# A nanobody against a Hymenobacter head-tail connector protein

A phenylalanine projects from a helix of the target, a head-tail connector protein from Hymenobacter, and both loop and framework residues of the starting nanobody gather around its ring. All structures and outcomes here are computed, with effects on binding inferred from modelled complexes rather than measured.

Target sequence: MPLPITLADAKAQCRIPDRDTAEDALLQSYLVVAGAVFEKLSKRSFDATGDEALTAGELAIAGQWLLLMVAHLYDTRQPVITDVRAVSVEVPKTLDFLMDLIRVPSL

Starting nanobody: QVQLVESGGGLVQPGGSLRLSCAASRSISSANPLGWYRQAPGKERESVASHLRDGSTAYADSVKGRFTISRDNAKNTVYLQMNSLKPEDTAVYYCTTVYYSPSDQSWGQGTQVTVSS

Computed backbone of the complex, before any changes:
Amino acid sequence: MPLPITLADAKAQCRIPDRDTAEDALLQSYLVVAGAVFEKLSKRSFDATGDEALTAGELAIAGQWLLLMVAHLYDTRQPVITDVRAVSVEVPKTLDFLMDLIRVPSL
Amino acid sequence: QVQLVESGGGLVQPGGSLRLSCAASRSISSANPLGWYRQAPGKERESVASHLRDGSTAYADSVKGRFTISRDNAKNTVYLQMNSLKPEDTAVYYCTTVYYSPSDQSWGQGTQVTVSS
């Protein structure tokens, strides 16, 4: 499940120098959480193929969503999180702006 | 903190066009995303368009092909060109920016667009 952003992208968003590796493991865990939350909220999958796959434009939006989510987790110094329920309460409304452009509507 | 001021709204007949502007009080070159949302009376906010720093754009299905978002970094301004307007486009239109994280999100005060005969 490749995300459209890397650890290096996440560090740049948080304004952490590349050579500063002290928080790499924490940021990796934030990427995993952000990816899981994105897929739950959007009802889209990074693993989808064919007609269900995210388009290049949708991946660009999703990528920016992920970066802002990681920056949010980093700003609030969240512990390692693997349960999307714990994160969904804290998702900022700014992220809804991007999510709305790619979310599959429910009935 | 950045201040955003929308302008260019007004009353227009169906099929008409308007161009909205959003002037920012600081540089928008590092803002990502830049975008527009709208809210009609009694309805929830609806995302309309987004412009990412890499030049990527995205649009709601209801406006795709009719609306175009653009930016002018030299003027610190975001635009929304709205063509082939329909009554269902009637709403207050707001612009938004984010620079690094959701905590620095900014929203404008909005500009009214009314599409009616």
């Amino acid at each position: 499940m490749p995300l459209p952003i890397t650890l290096a992208d996440a560090k740049a968003q948080c304004r952490i120098p590349d050579r500063d590796t002290a928080e790499d493991a924490l940021l990796q865990s934030y990427l995993v959480v952000a990816g899981a939350v994105f897929e739950k909220l959007s009802k889209r999958s990074f693993d989808a193929t064919g007609d269900e796959a995210l388009t290049a434009g949708e991946l660009a939006i999703a990528g920016q969503w992920l970066l802002l989510m990681v920056a949010h987790l980093y700003d609030t110094r969240q512990p390692v999180i693997t349960d999307v329920r714990a994160v969904s309460v804290e998702v900022p409304k700014t992220l809804d702006f991007l999510m709305d452009l790619i979310r599959v509507p429910s009935l | 903190q950045v201040q955003l001021v929308e302008s260019g709204g007004g009353l227009v007949q169906p099929g008409g066009s308007l161009r909205l502007s959003c002037a920012a009080s600081r540089s928008i070159s590092s803002a990502n995303p830049l975008g527009w949302y709208r809210q009609a009376p009694g309805k929830e906010r609806e995302s309309v368009a987004s412009h990412l720093r890499d030049g990527s754009t995205a649009y709601a299905d209801s406006v795709k092909g009719r609306f175009t978002i653009s930016r002018d970094n030299a003027k610190n301004t975001v635009y929304l060109q709205m063509n082939s307007l329909k009554p269902e486009d009637t709403a207050v239109y707001y612009c938004t920016t984010v620079y690094y994280s959701p905590s620095d999100q900014s929203w404008g005060q909005g500009t009214q667009v009314t599409v009616s005969s």

Numbering is sequential along each chain, not an antibody scheme. The phenylalanine is target Phe97, part of a nonpolar surface with Ile61, Leu98 and Leu101. The binder's first loop, CDR1, hydrogen-bonds to target Gln64, CDR2 lies over Ile61, and CDR3 reaches across Leu68 toward Gln13, Arg15 and Asp75.

## 1. p.Ser50Val

With p.Ser50Val in CDR2, predicted affinity increases. The serine touches only target Phe97, whereas valine also meets Ile61, Leu98 and Leu101. A branched hydrocarbon probably suits this greasy patch better than a hydroxyl, which is costly to bury without a partner. Val50 enters the running best.

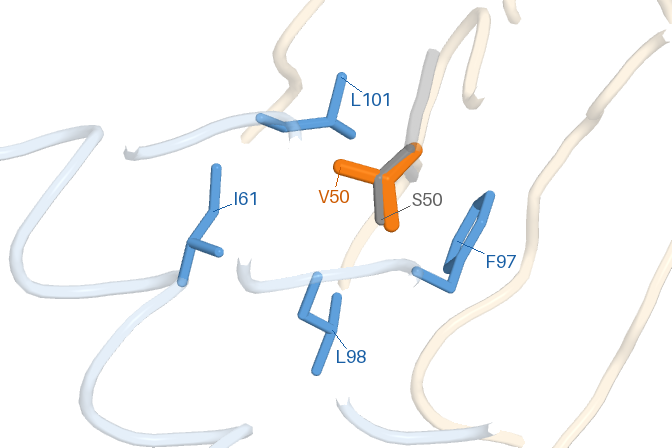
The p.Ser50Val site, with the old side chain in gray, the new one in orange, and target Ile61, Phe97, Leu98 and Leu101 in blue. Only one of the repeated predictions is pictured each time, with dashes for its possible hydrogen bonds; the text goes by what most predictions agree on, which may be fewer bonds.

## 2. p.Pro102Ala

The CDR3 mutation p.Pro102Ala underperforms in silico. Proline rests against target Leu68, His72 and Pro92; alanine keeps Pro92 and finds Leu95 but leaves the others. The ring likely supplies both packing surface and loop stiffness, and the binder retains it.

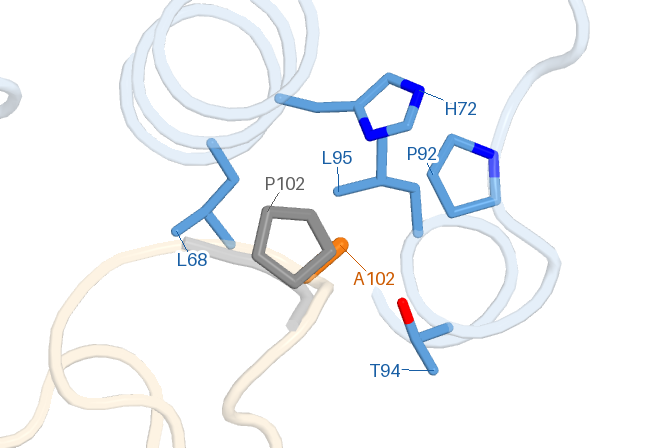
Binder p.Pro102Ala beside target Leu68, His72, Pro92, Thr94 and Leu95.

## 3. p.Pro33Met

In CDR1, p.Pro33Met is computed to be unfavorable. In the running best, proline contacts target Leu98, and methionine adds Phe97. Although binder Ser103 gains a hydrogen bond to target Asp75, binder Asn32 loses its backbone bond to Gln64, Leu52 leaves Ala60, and Thr96 leaves Phe97. The longer side chain may unseat its neighbours. Pro33 stays.

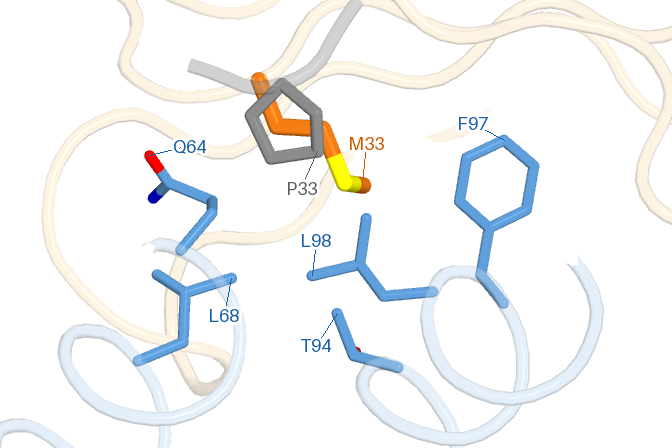
Binder p.Pro33Met with target Gln64, Leu68, Thr94, Phe97 and Leu98.

## 4. p.Thr96Asp

Predicted affinity is essentially unchanged by p.Thr96Asp, at the base of CDR3. Threonine leans on target Phe97, which aspartate only grazes, while binder Ser103 picks up a hydrogen bond to target Asp75. The changes may offset each other, or both may matter little. The mutation is not kept.

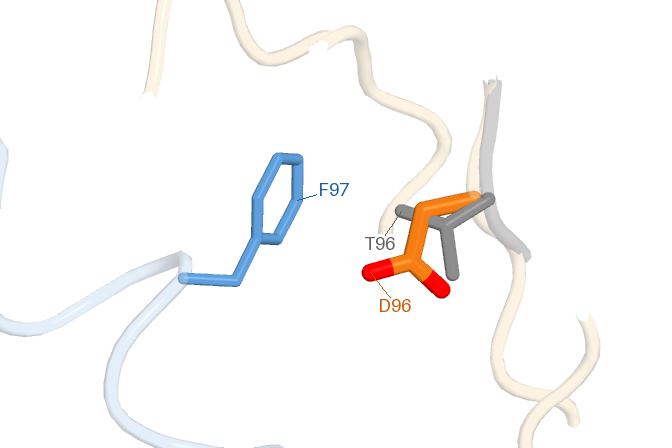
Binder p.Thr96Asp next to target Phe97.

## 5. p.Thr96Leu

At the same position, p.Thr96Leu performs on a par with the running best in silico. Leucine contacts target Thr94 instead of Phe97, and the bond from binder Ser103 to target Asp75 reappears. Since acidic and hydrophobic replacements fare alike, this position seems to contribute little. Thr96 remains.

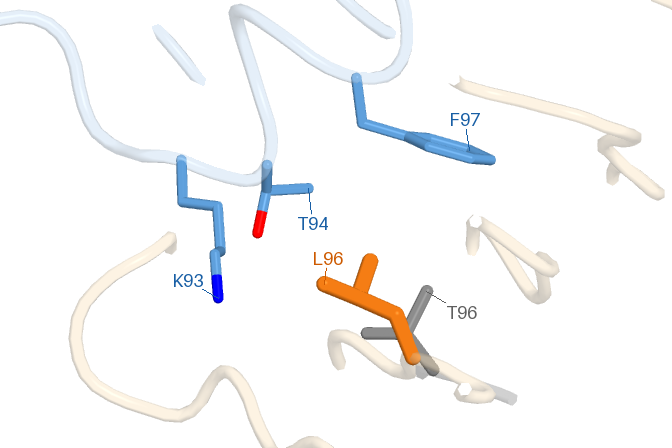
Binder p.Thr96Leu near target Lys93, Thr94 and Phe97.

## 6. p.Asn32Pro

With p.Asn32Pro in CDR1, the modelled interface deteriorates. Asparagine lies against target Gln64 and hydrogen-bonds to it through both backbone and side chain. Proline, lacking a backbone NH and a polar side chain, makes no lasting contact, which plausibly explains the decline. Elsewhere, binder Pro33 shifts from target Leu98 to Gln64 and binder Ala58 leaves Leu101; new contacts with target Phe97 and Thr94 do not compensate. Asn32 is retained.

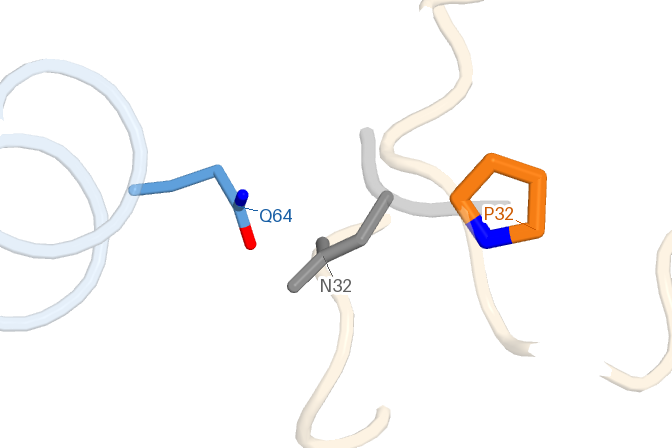
Binder p.Asn32Pro opposite target Gln64.

## 7. p.Leu34Val

The CDR1 mutation p.Leu34Val outperforms the running best in silico. Neither residue holds a steady contact with the target, so the contacts do not explain the gain. This position usually faces the nanobody core, where a smaller side chain might adjust how the loop sits. Val34 is carried forward.

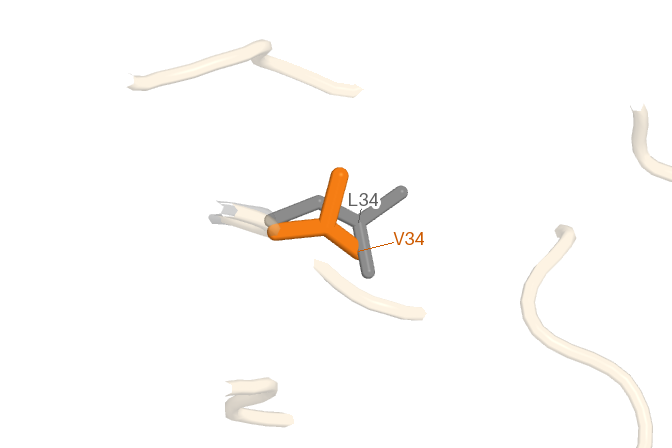
Binder p.Leu34Val, with no target residue close enough to draw.

## 8. p.Asn32Tyr/p.Val50Ser/p.Pro102Gly

Under p.Asn32Tyr/p.Val50Ser/p.Pro102Gly, which alters every CDR, predicted affinity decreases sharply. Binder Tyr32 keeps only the backbone bond to target Gln64, and Ser50 holds Phe97 but gives up Leu98 and Leu101. Gly102 trades packing against target Leu68, His72, Pro92 and Leu95 for backbone hydrogen bonds to Leu68 and Thr94. Lost nonpolar burial probably outweighs these bonds and the new contacts that other binder residues make with Gln64 and His72. No single mutation can be blamed, and all are discarded.

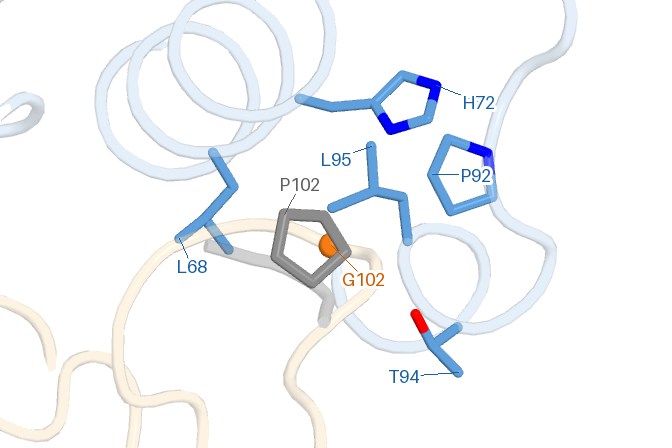
Binder p.Pro102Gly among target Leu68, His72, Pro92, Thr94 and Leu95.

## 9. p.Pro33Ala/p.Leu52Tyr/p.Ala58Gly

Spanning CDR1 and CDR2, p.Pro33Ala/p.Leu52Tyr/p.Ala58Gly is computed to be strongly unfavorable. Beforehand, binder Pro33 covers target Phe97 and Leu98, Leu52 covers Ala60, Ile61 and Gln64, and Ala58 covers Ile61 and Leu101. The variant cannot be placed reliably on the target, so its contacts are unknown. Trimming two side chains while enlarging another may spoil the fit. The running best stands.

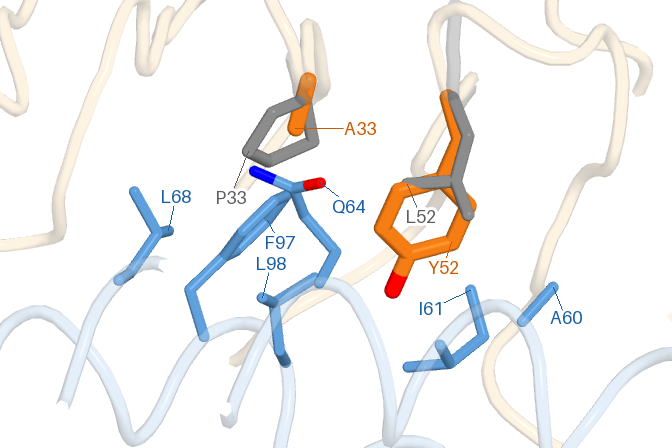
Binder p.Leu52Tyr and p.Pro33Ala, overlaid on the earlier design's pose, with target Ala60, Ile61, Gln64, Leu68, Phe97 and Leu98.

## 10. p.Ser101Arg

In CDR3, p.Ser101Arg leaves predicted affinity about level. Serine touches target Ala71 and hydrogen-bonds to Asp75; arginine lies along Asp75 and forms a salt bridge with it. The charge pair may only just repay the cost of desolvating and ordering a long side chain. The running best is unaltered.

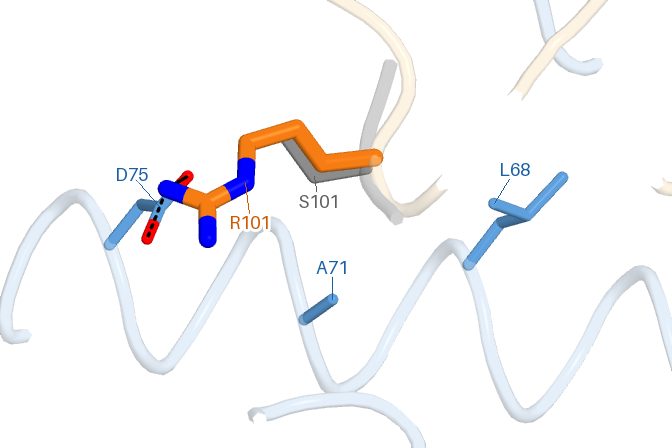
Binder p.Ser101Arg with target Leu68, Ala71 and Asp75.

## 11. p.Ala58Leu

The CDR2 mutation p.Ala58Leu is computed to be roughly neutral. Leucine preserves alanine's contacts with target Ile61 and Leu101 and extends to Glu58, while binder Val50 regains a contact with Ile61. There appears to be room for the extra bulk, but it brings no clear benefit here and is not adopted.

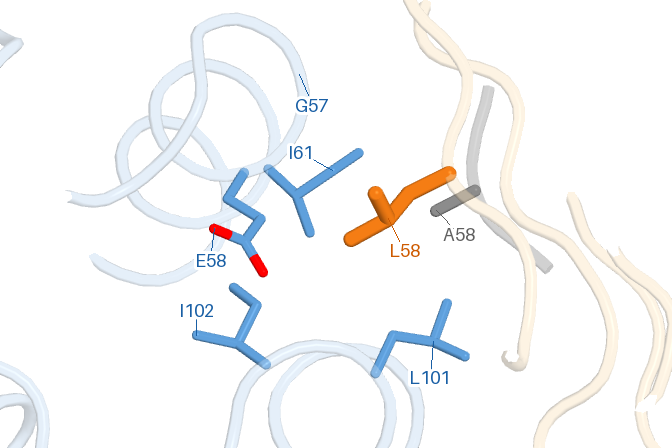
Binder p.Ala58Leu against target Gly57, Glu58, Ile61, Leu101 and Ile102.

## 12. p.Tyr100Phe

With p.Tyr100Phe in CDR3, the modelled interface holds steady. Either ring rests on target Arg15, and the backbone hydrogen bond to target Gln13 persists. The hydroxyl therefore looks dispensable, and the running best does not change.

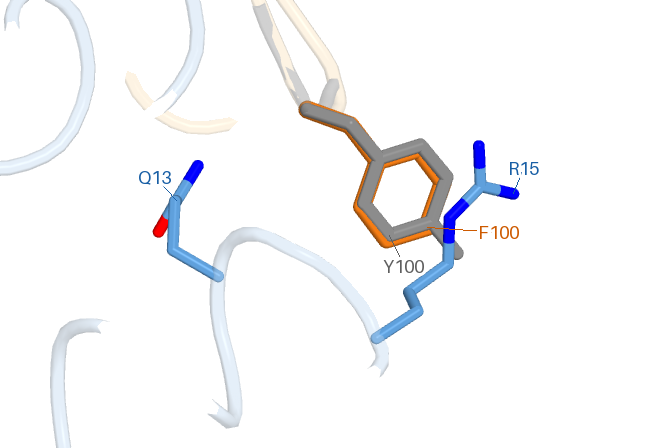
Binder p.Tyr100Phe beside target Gln13 and Arg15.

## 13. p.Ala58Pro

Back in CDR2, p.Ala58Pro underperforms in silico. Alanine touches target Ile61 and Leu101, but proline reaches only Ile61. Its constrained backbone may distort the strand and draw it away from the nonpolar patch. The mutation is dropped.

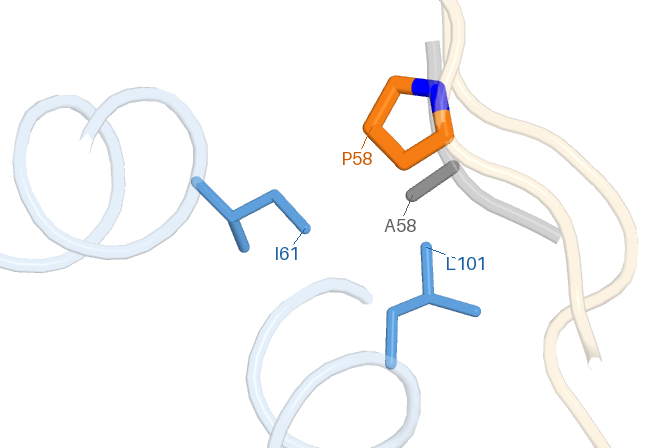
Binder p.Ala58Pro with target Ile61 and Leu101.

## 14. p.Leu52Met/p.Thr96Gly/p.Gln105Glu

Combining p.Leu52Met/p.Thr96Gly/p.Gln105Glu makes little difference to predicted affinity. In CDR2, Met52 keeps target Gln64 but loses Ala60 and Ile61. In CDR3, Gly96 loses target Phe97, while Glu105 hydrogen-bonds to Thr94 as glutamine does, adds a bond to its backbone and touches Lys93.

Target Lys93 also gains a hydrogen bond from binder Tyr37, but sits against the like charge of binder Arg45. Binder Pro33 and Ser101 lose some packing. Gains and losses seem to cancel, and the set is not kept.

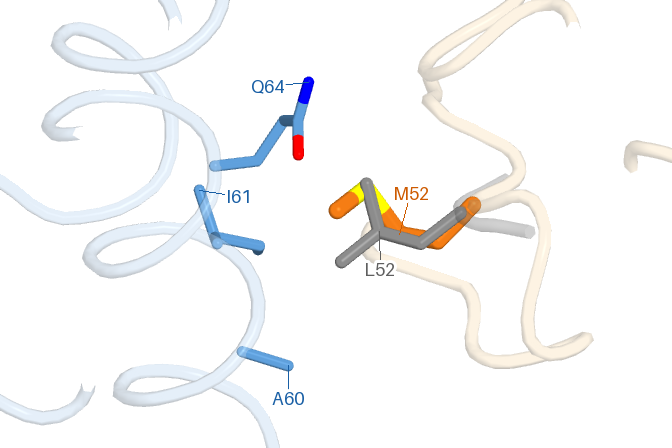
Binder p.Leu52Met over target Ala60, Ile61 and Gln64.

## 15. p.Ala58Leu/p.Tyr100Glu/p.Ser101Arg

With p.Ala58Leu/p.Tyr100Glu/p.Ser101Arg, the modelled interface improves. Binder Glu100 replaces ring packing on target Arg15 with a salt bridge and keeps the backbone bond to Gln13. Binder Arg101 turns serine's hydrogen bond with target Asp75 into a salt bridge, still touches Ala71, and bonds to the Gln13 backbone. Binder Leu58 again adds target Glu58, Val50 meets Ile61, and the Pro102 backbone bonds to Thr94.

CDR3 now offers adjacent charges that complement the target's. Leu58 and Arg101 are each neutral alone, but Glu100 is never tested alone, so the gain could come from it or from the combination. All three join the running best.

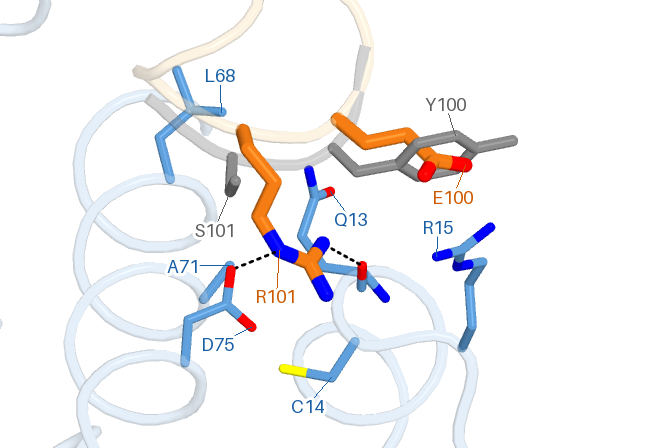
Binder p.Ser101Arg and p.Tyr100Glu with target Gln13, Cys14, Arg15, Leu68, Ala71 and Asp75.

## 16. p.Leu58Phe/p.Glu100Asp/p.Arg101Lys

After p.Leu58Phe/p.Glu100Asp/p.Arg101Lys, predicted affinity decreases. Binder Phe58 keeps target Ile61 but exchanges Glu58 and Leu101 for Gly57. Binder Asp100 preserves glutamate's interactions, whereas Lys101 still touches target Ala71 and Asp75 but loses the salt bridge and the Gln13 bond. With the charges conserved, shape and hydrogen-bond geometry are likely causes, though the mutations cannot be separated. None is kept.

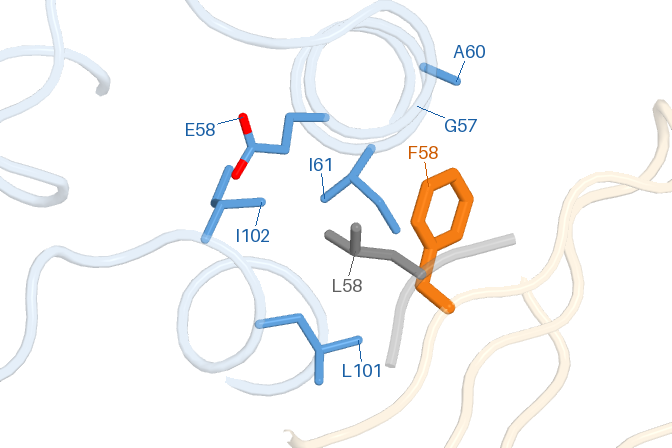
Binder p.Leu58Phe near target Gly57, Glu58, Ala60, Ile61, Leu101 and Ile102.

## The final design and what the target wants

The overall best comes from trial 15 and carries p.Leu34Val/p.Ser50Val/p.Ala58Leu/p.Tyr100Glu/p.Ser101Arg. It far outperforms the starting nanobody in silico, and its interface is predicted with confidence.

Final nanobody: QVQLVESGGGLVQPGGSLRLSCAASRSISSANPVGWYRQAPGKERESVAVHLRDGSTLYADSVKGRFTISRDNAKNTVYLQMNSLKPEDTAVYYCTTVYERPSDQSWGQGTQVTVSS

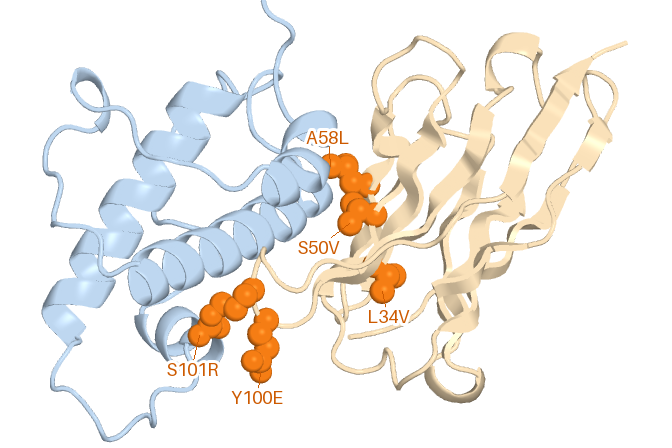
The whole final complex, with the target in pale blue, the binder in pale orange, and side chains that differ from the start as orange spheres.

The predictions favor nonpolar cover over target Ile61, Phe97, Leu98 and Leu101. Binder Val50 has the clearest support, alongside Pro33, Leu52 and alanine or leucine at 58. Framework Tyr37 and Ser47 also contact Phe97 but are untested. Binder Val34 is favored without touching the target, while position 96 tolerates varied side chains.

Around this patch, the models prefer binder Asn32 hydrogen-bonded to target Gln64 and binder Pro102 seated against Leu68, His72 and Pro92. They also favor binder Glu100 and Arg101 facing target Arg15 and Asp75, at least together with Leu58; the Asp75 salt bridge alone brings no clear gain.

The predictions argue against proline at binder positions 32 or 58, replacing the existing prolines at 33 or 102, and returning to serine at 50. Even swaps that conserve charge and hydrophobicity at 58, 100 and 101 are computed to be unfavorable when made together.